User: One lysine on this target, an ArsR-family transcriptional regulator from Thermotoga, meets both CDR1 and CDR2 of the starting nanobody.

Target: MMNPTRLRILLLLSKKDMCVGKIAEILRMDQSAVSAQLKVLRHLNLVKAKRHGRYMRYKLNNKHVRNILREGFKYVLKTSQ

Starting nanobody: EVQLQASGGGLVQAGGSLRLSCAASGSSFVPLIWAWYRQSPGKERELVAKSLNEVTLYADSVKGRFTISNDAAKNTVDLQMNSLKPEDTAVYYCNALIIGGGGSGNPIYNVWGQGTQVTVSS

A model of the two together, with the target as the first chain:
Amino acid sequence: MMNPTRLRILLLLSKKDMCVGKIAEILRMDQSAVSAQLKVLRHLNLVKAKRHGRYMRYKLNNKHVRNILREGFKYVLKTSQ
Amino acid sequence: EVQLQASGGGLVQAGGSLRLSCAASGSSFVPLIWAWYRQSPGKERELVAKSLNEVTLYADSVKGRFTISNDAAKNTVDLQMNSLKPEDTAVYYCNALIIGGGGSGNPIYNVWGQGTQVTVSS
Repeated sequence: MMNPTRLRILLLLSKKDMCVGKIAEILRMDQSAVSAQLKVLRHLNLVKAKRHGRYMRYKLNNKHVRNILREGFKYVLKTSQ
Repeated sequence: EVQLQASGGGLVQAGGSLRLSCAASGSSFVPLIWAWYRQSPGKERELVAKSLNEVTLYADSVKGRFTISNDAAKNTVDLQMNSLKPEDTAVYYCNALIIGGGGSGNPIYNVWGQGTQVTVSS
């Protein structure tokens, strides 16, 4: 369903809004690869982009996406030992 | 790469309070899951509390007395310990599941801090 890279991007964006460059830096990936993943996440309505000057910042799309992730976080906490 | 520094331990009388703190340092990383563990002599290390964003999980033995909190801007996690009991005496360890900041391997990995002694006298 969702590959590990897309999940990692969603986890980062659950912490704070970020541009492609910062996501790529943290994940140690090429910006083009991160952009490709963000394009998929945008198409799935999981993230959205907002213009900030000449740069695009990405964030979780809405409260519903955030709530779905929160339920997943509860599961992850209970099973991560 | 990423290092955790724990602080705030010490000696306190039963019924007292202590606040433990743990800071992550490094470059280009994000702590995803914070945890506090503790270990008493002769026992296995046990989970005390975990947090992922605003979601928390506590051991039954500390629920209602301990509060875990994190500060994403400072890359810190705290453990506020109230109503301390002699059975809370242990070495406390912070742990973080980190994304980024690592070398060439898996970008997600656990990092442990050194322990800090908490001693609760009766």

How do the two fit together?

Advisor: That lysine is target K15, which hydrogen-bonds to binder N53 and the backbone of binder P31 and L32. The mostly helical site mixes hydrophobic residues such as L11, L27, F73 and L77 with basic ones such as R8, R28 and R70. Numbering is sequential along each chain, with no antibody scheme. All structures and binding outcomes here are computer predictions, not measurements.

User: The first candidate changes CDR2: L to M at position 52, N to G at 53 and V to Q at 55. Binder L52 rests on target F73 and L77, N53 hydrogen-bonds to S14 and K15, and V55 lies against R70, F73, K74 and L77. What happens?

Advisor: The modelled interface deteriorates sharply, and the nanobody has no reliable placement. Lost hydrogen bonds and hydrophobic packing may both contribute, but the mutations cannot be judged separately.

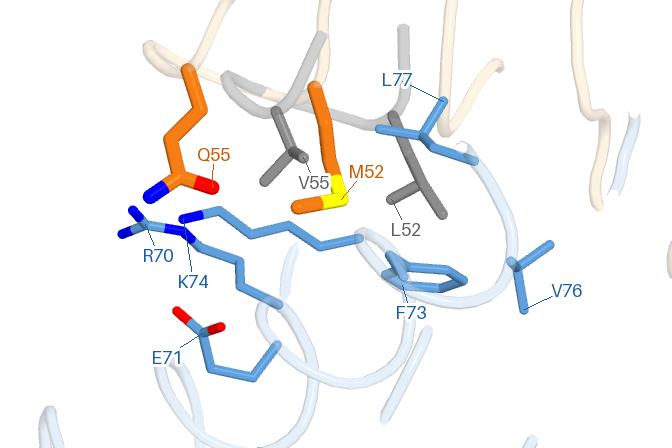
V to Q at 55 and L to M at 52 near target F73 and L77, with old side chains gray, new ones orange and target residues blue. The close-ups each come from a single predicted structure, whose polar contacts are dashed; the text counts only contacts that most of the models share.

User: What about L to A at position 57, a CDR2 residue that grazes target L77 and K78?

Advisor: It is a poorer predicted binder than the incumbent, the best design so far, which is still the starting nanobody. Its placement is uncertain. The leucine may shelter the interface edge more than its light contacts suggest.

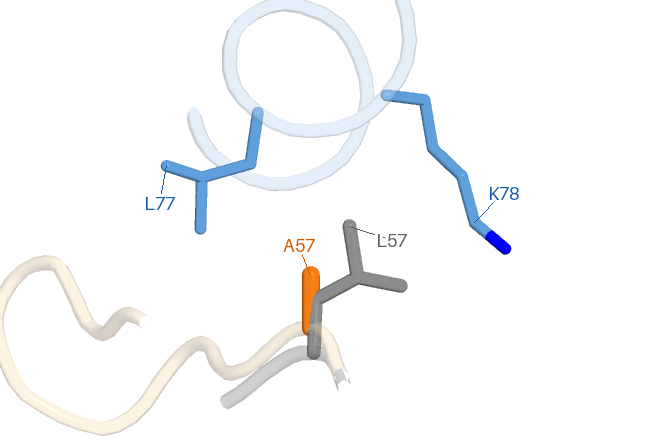
L to A at 57 beside target L77 and K78.

User: And N to L at position 53 alone, replacing the hydrogen-bond partner of target S14 and K15?

Advisor: This is predicted to weaken binding greatly. No dependable pose emerges. Leucine is close to asparagine in size but lacks its amide, so the hydrogen bonds probably matter.

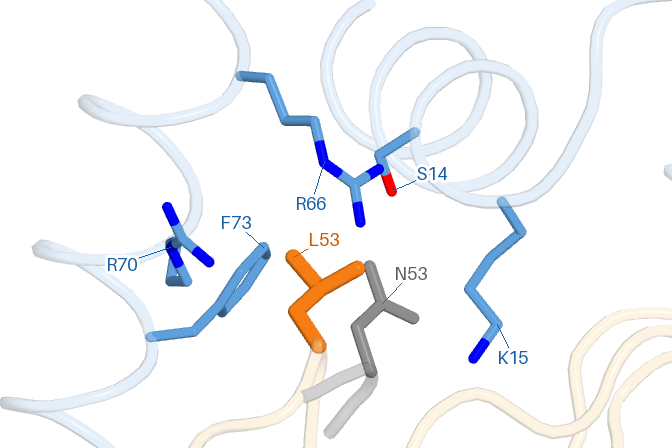
N to L at 53 near target S14, K15 and F73.

User: Next come V to D at position 30, G to D at 101 and G to E at 102. In CDR1, V30 sits against target L12, K15 and I26. In CDR3, G101 brushes target R28, and the G102 backbone hydrogen-bonds to it.

Advisor: The candidate is predicted to bind more weakly, and its contacts cannot be trusted. Although the site is basic, burying aspartate among hydrophobic residues could be costly, as could losing flexible glycines.

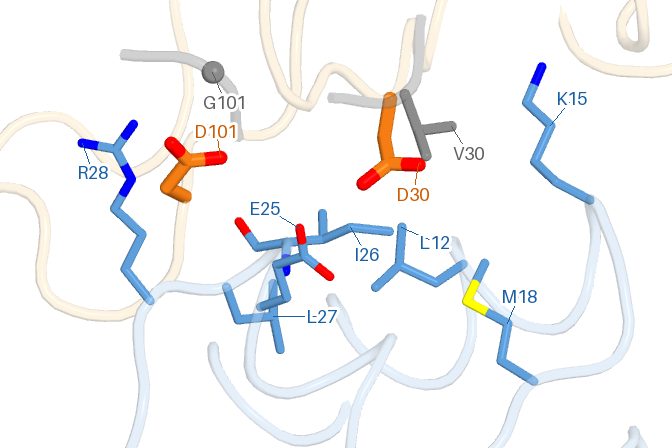
V to D at 30 and G to D at 101, overlaid on the earlier pose near target L12, K15, I26 and R28.

User: How about S to G at position 28, L to Y at 32 and L to Y's CDR3 companion, P to L at 107? Binder S28 hydrogen-bonds to target E25, L32 contacts L11 and K15, and P107 leans on R8.

Advisor: The modelled interface improves, and this becomes the incumbent. Binder G28 loses the hydrogen bond, Y32 keeps both contacts, and L107 spans target R8, L27 and R28. Binder L52 also gains target V76, and the S104 backbone bonds to R28. Broader packing by L107 is a plausible reason, though no mutation is isolated.

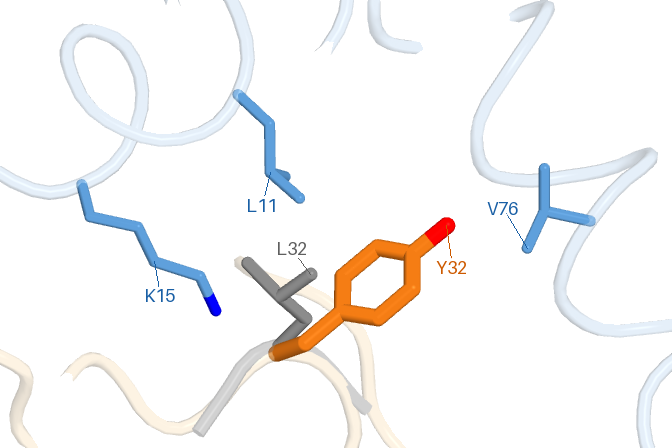
L to Y at 32 among target L11, K15 and V76.

User: What does Y to P at position 32 do, where the tyrosine covers target L11 and its backbone bonds to K15?

Advisor: It gives a much poorer predicted binder, with no settled pose. Proline probably distorts this stretch of CDR1 while removing the side chain that reaches L11.

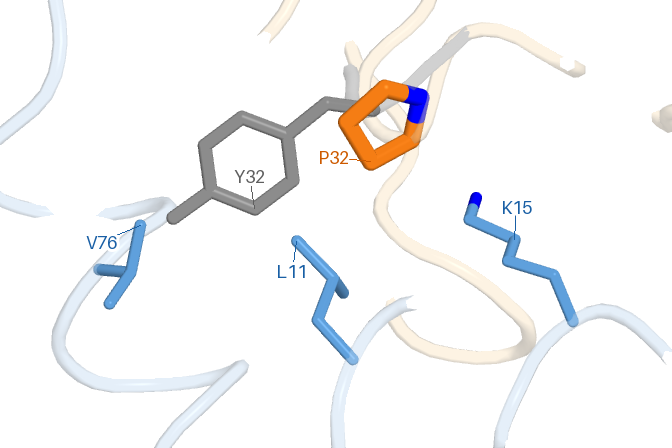
Y to P at 32, overlaid on the earlier pose near target L11 and K15.

User: Another candidate has G to P at position 28, V to F at 55 and Y to T at 109. Binder G28 skims target K22, E25 and I26, V55 presses on R70, K74 and L77, and Y109 just reaches R28.

Advisor: Predicted binding weakens greatly, and the arrangement is unresolved. A stiffened CDR1, a crowded position 55 or the missing tyrosine could each be responsible.

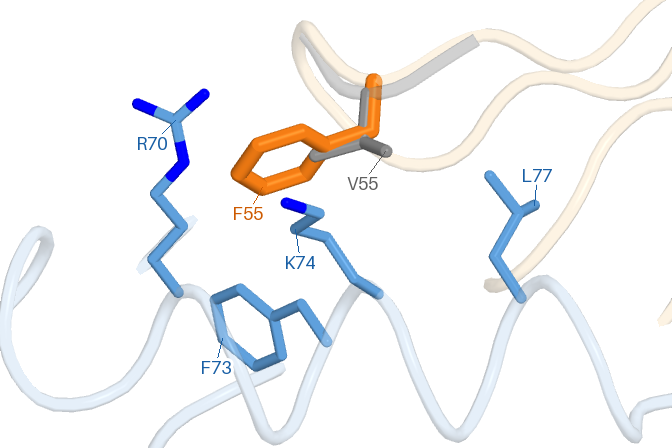
V to F at 55 facing target R70, F73, K74 and L77.

User: And Y to S at position 109 by itself, changing that light CDR3 contact with target R28?

Advisor: The modelled interface deteriorates, leaving no trustworthy placement. So faint a contact hardly explains this, but the ring may support the loop's shape.

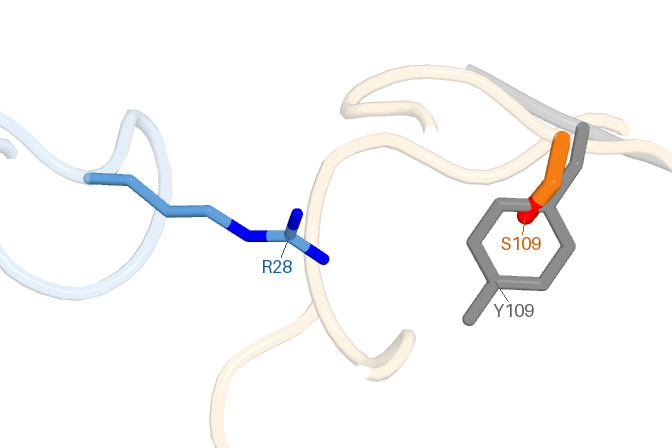
Y to S at 109 near target R28.

User: What about I to M at position 99 in CDR3? In the incumbent, I99 only grazes target L11, L12, I26 and L27.

Advisor: This mutation is predicted to strengthen binding and is carried forward. M99 settles against target R8, L12 and L27. Its longer, unbranched chain seems to fill space that isoleucine leaves open.

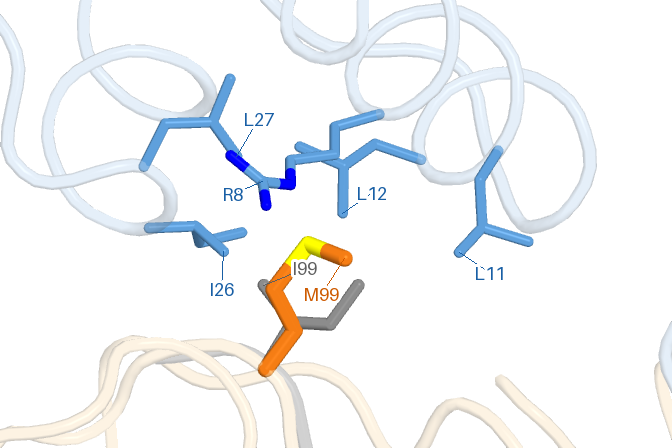
I to M at 99 near target R8, L11, L12 and L27.

User: Next is P to V at position 31, whose backbone hydrogen-bonds to target K15.

Advisor: The candidate is a better predicted binder and takes over as incumbent. The K15 bond persists, while binder M99 gains target L11 and the G101 backbone bonds to R28. Valine adds no contact itself, so the benefit is probably indirect, perhaps through a more relaxed CDR1.

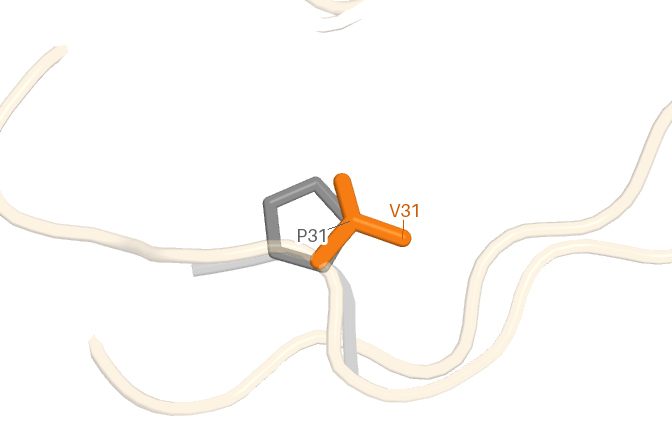
P to V at 31, with no target residue close enough to draw.

User: How does Y to Q at position 32 fare, given the tyrosine's contacts with target L11 and K15?

Advisor: It is predicted to bind more weakly. Q32 keeps the backbone bond to K15, but both it and binder M99 lose target L11, and binder L57 comes off L77. L11 appears to prefer a sizeable hydrophobic partner here, such as leucine or tyrosine.

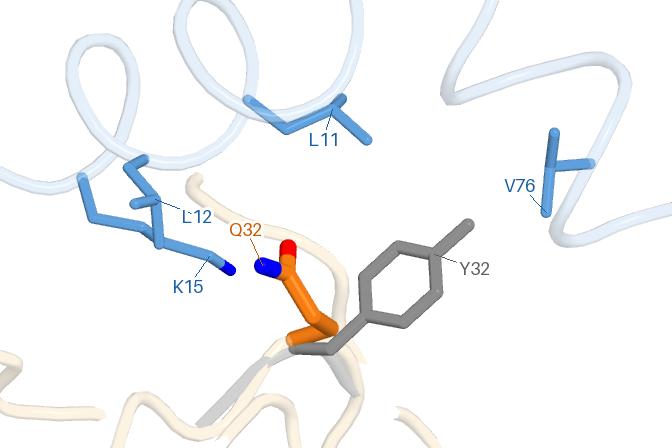
Y to Q at 32 beside target L11, L12 and K15.

User: And V to L at position 55, which now rests on target K74 and L77?

Advisor: The result is a poorer predicted binder. L55 contacts target R70, F73 and K74 but leaves L77. Binder V30, I33 and N53 lose their packing against K15, L77 and F73 respectively, suggesting that extra bulk nudges the nanobody out of position.

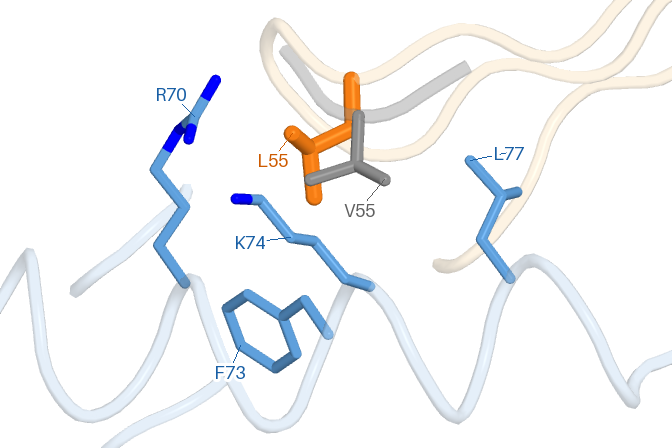
V to L at 55 against target R70, F73, K74 and L77.

User: What about S to Y at position 51, a CDR2 residue in faint contact with target L77?

Advisor: The modelled interface deteriorates severely. Y51 still only grazes L77, while binder E54 loses its packing on target R70, and M99 loses R8 and L11. The large ring may displace neighbouring loops.

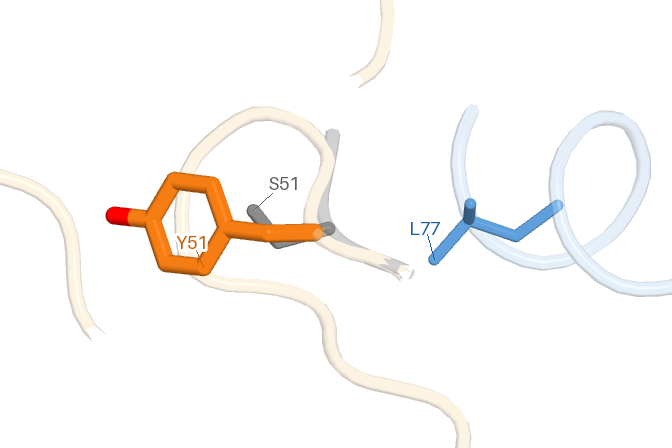
S to Y at 51 near target L77.

User: And F to L at position 29 in CDR1, where the ring just brushes target I26?

Advisor: Binding is predicted to be far weaker. L29 brushes I26 too, binder V55 gains target R70, and L57 loses L77. These small shifts do not explain the result, though the phenylalanine may anchor CDR1 internally.

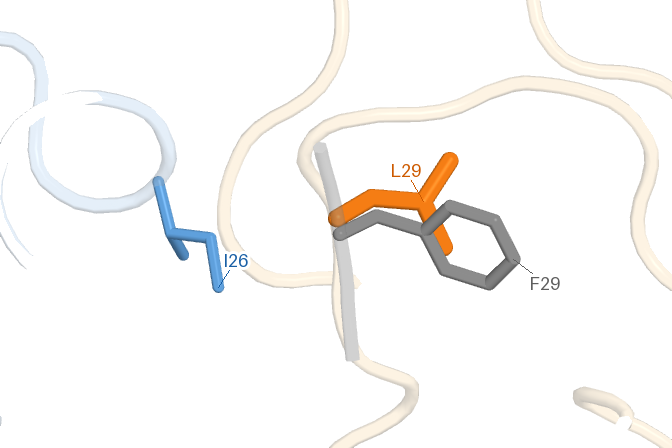
F to L at 29 near target I26.

User: Consider N to Y at position 53. The asparagine now lies against target F73 as well as bonding to S14 and K15.

Advisor: This is a far poorer predicted binder, lacking a credible pose. As with leucine, the likely cause is loss of the compact amide, whose bonds a more distant hydroxyl would struggle to reproduce.

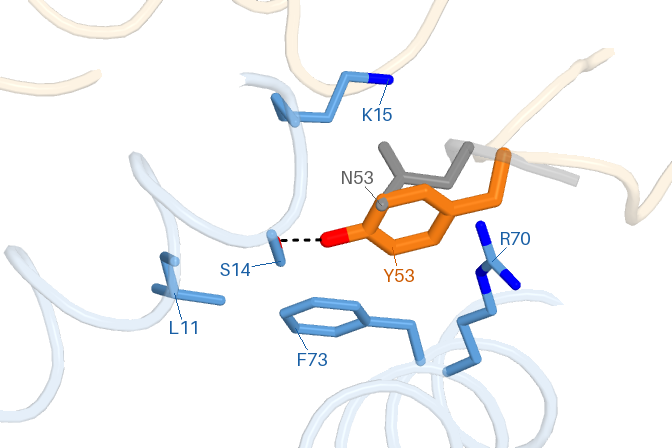
N to Y at 53 among target S14, K15 and F73.

User: What does L to D at position 107 do, where leucine spans target R8, L27 and R28?

Advisor: It is predicted to weaken binding substantially. D107 forms a salt bridge with R8 but gives up L27 and R28. The backbone bonds from binder G101 and S104 to R28 give way to one from G103, and binder L57 loses L77. The charge pair apparently cannot repay the lost packing.

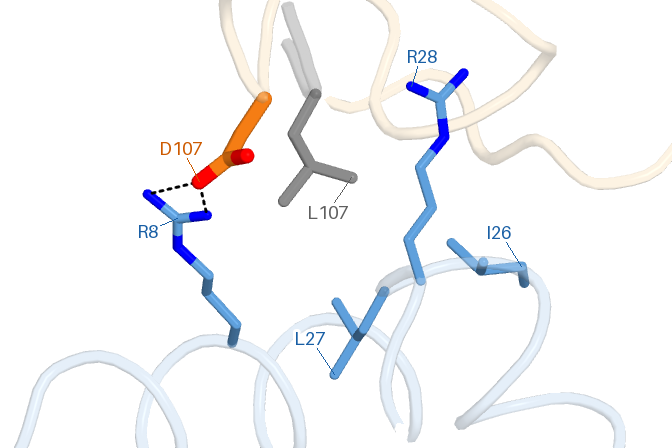
L to D at 107 beside target R8, L27 and R28.

User: And K to E at position 50 in CDR2? The lysine lies along target L77 and hydrogen-bonds to both the backbone and side chain of S80.

Advisor: The modelled interface deteriorates drastically, and no placement is convincing. Glutamate is shorter and cannot donate hydrogen bonds as lysine does, which probably breaks the link to S80.

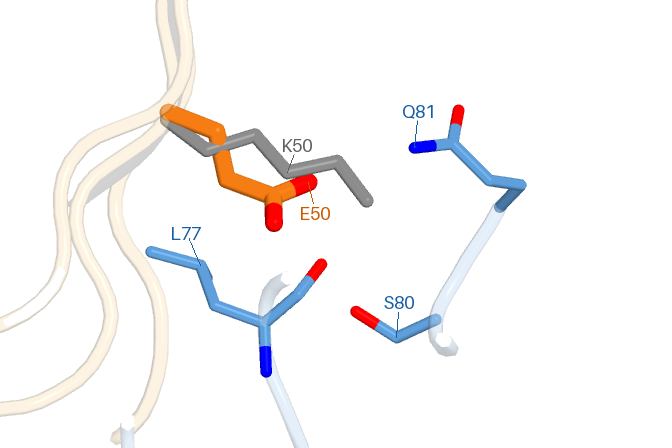
K to E at 50, overlaid on the earlier pose near target L77, S80 and Q81.

User: What about N to S at position 53, M to I at 99 and L to V at 107? Binder N53 engages target S14, K15 and F73, M99 covers R8, L11 and L27, and L107 meets R8, L27 and R28.

Advisor: The candidate is predicted to bind much more weakly, with no reliable contacts to read. Each replacement has a shorter reach and may miss its partners. The earlier comparison at 99 favors methionine, but each mutation's share here is unknown.

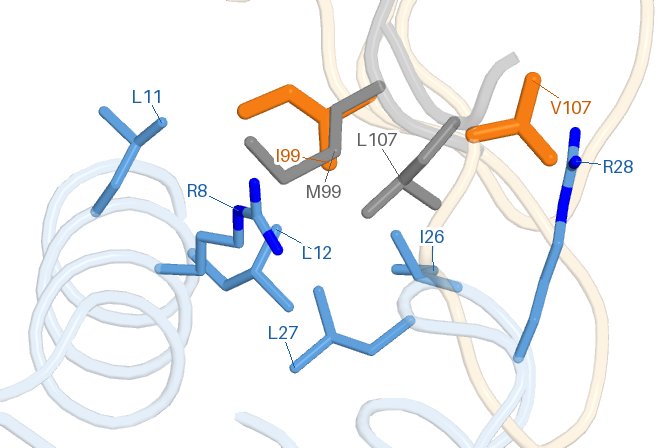
M to I at 99 and L to V at 107, overlaid on the earlier pose near target R8, L11, L27 and R28.

User: Which design comes out best overall?

Advisor: It is the incumbent carrying S to G at 28, P to V at 31, L to Y at 32, I to M at 99 and P to L at 107. It is predicted to bind far more tightly than the starting nanobody, and its interface is modelled with confidence.

Final nanobody: EVQLQASGGGLVQAGGSLRLSCAASGSGFVVYIWAWYRQSPGKERELVAKSLNEVTLYADSVKGRFTISNDAAKNTVDLQMNSLKPEDTAVYYCNALIMGGGGSGNLIYNVWGQGTQVTVSS

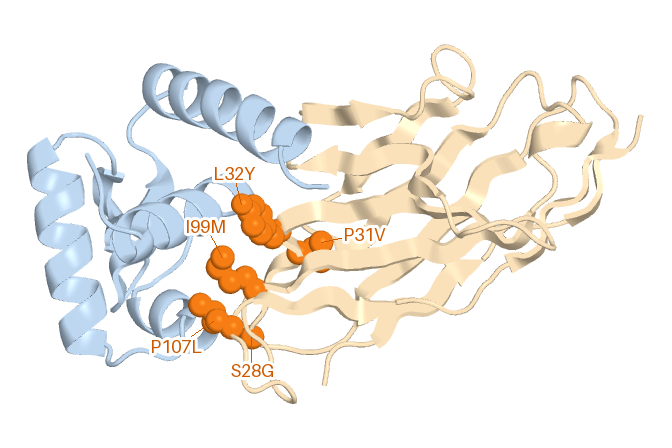
The whole final complex, with the target pale blue, the binder pale orange and side chains that differ from the start as orange spheres.

User: So what does this target want from a binder?

Advisor: The predictions favor hydrophobic coverage held in place by precise hydrogen bonds. In CDR1, that means valines at 30 and 31, a large hydrophobic or aromatic residue at 32 over target L11, and a backbone free to bond to K15.

In CDR2, they favor K50 for target S80, the N53 amide for S14 and K15, and a compact valine at 55. Binder L52 and L57, with I33 from CDR1, cover the helix from target F73 to K78, while E54 pairs with R70. In CDR3, nonpolar M99 and L107 reach target R8 and L27, and the glycine-rich backbone holds R28.

They disfavor proline or glutamine at 32, added bulk at 51 or 55, and replacing F29 or Y109, however light their contacts. Although the site is basic, every candidate that adds acidic residues is a poorer predicted binder, so the predictions argue against trading packing or hydrogen bonds for complementary charge.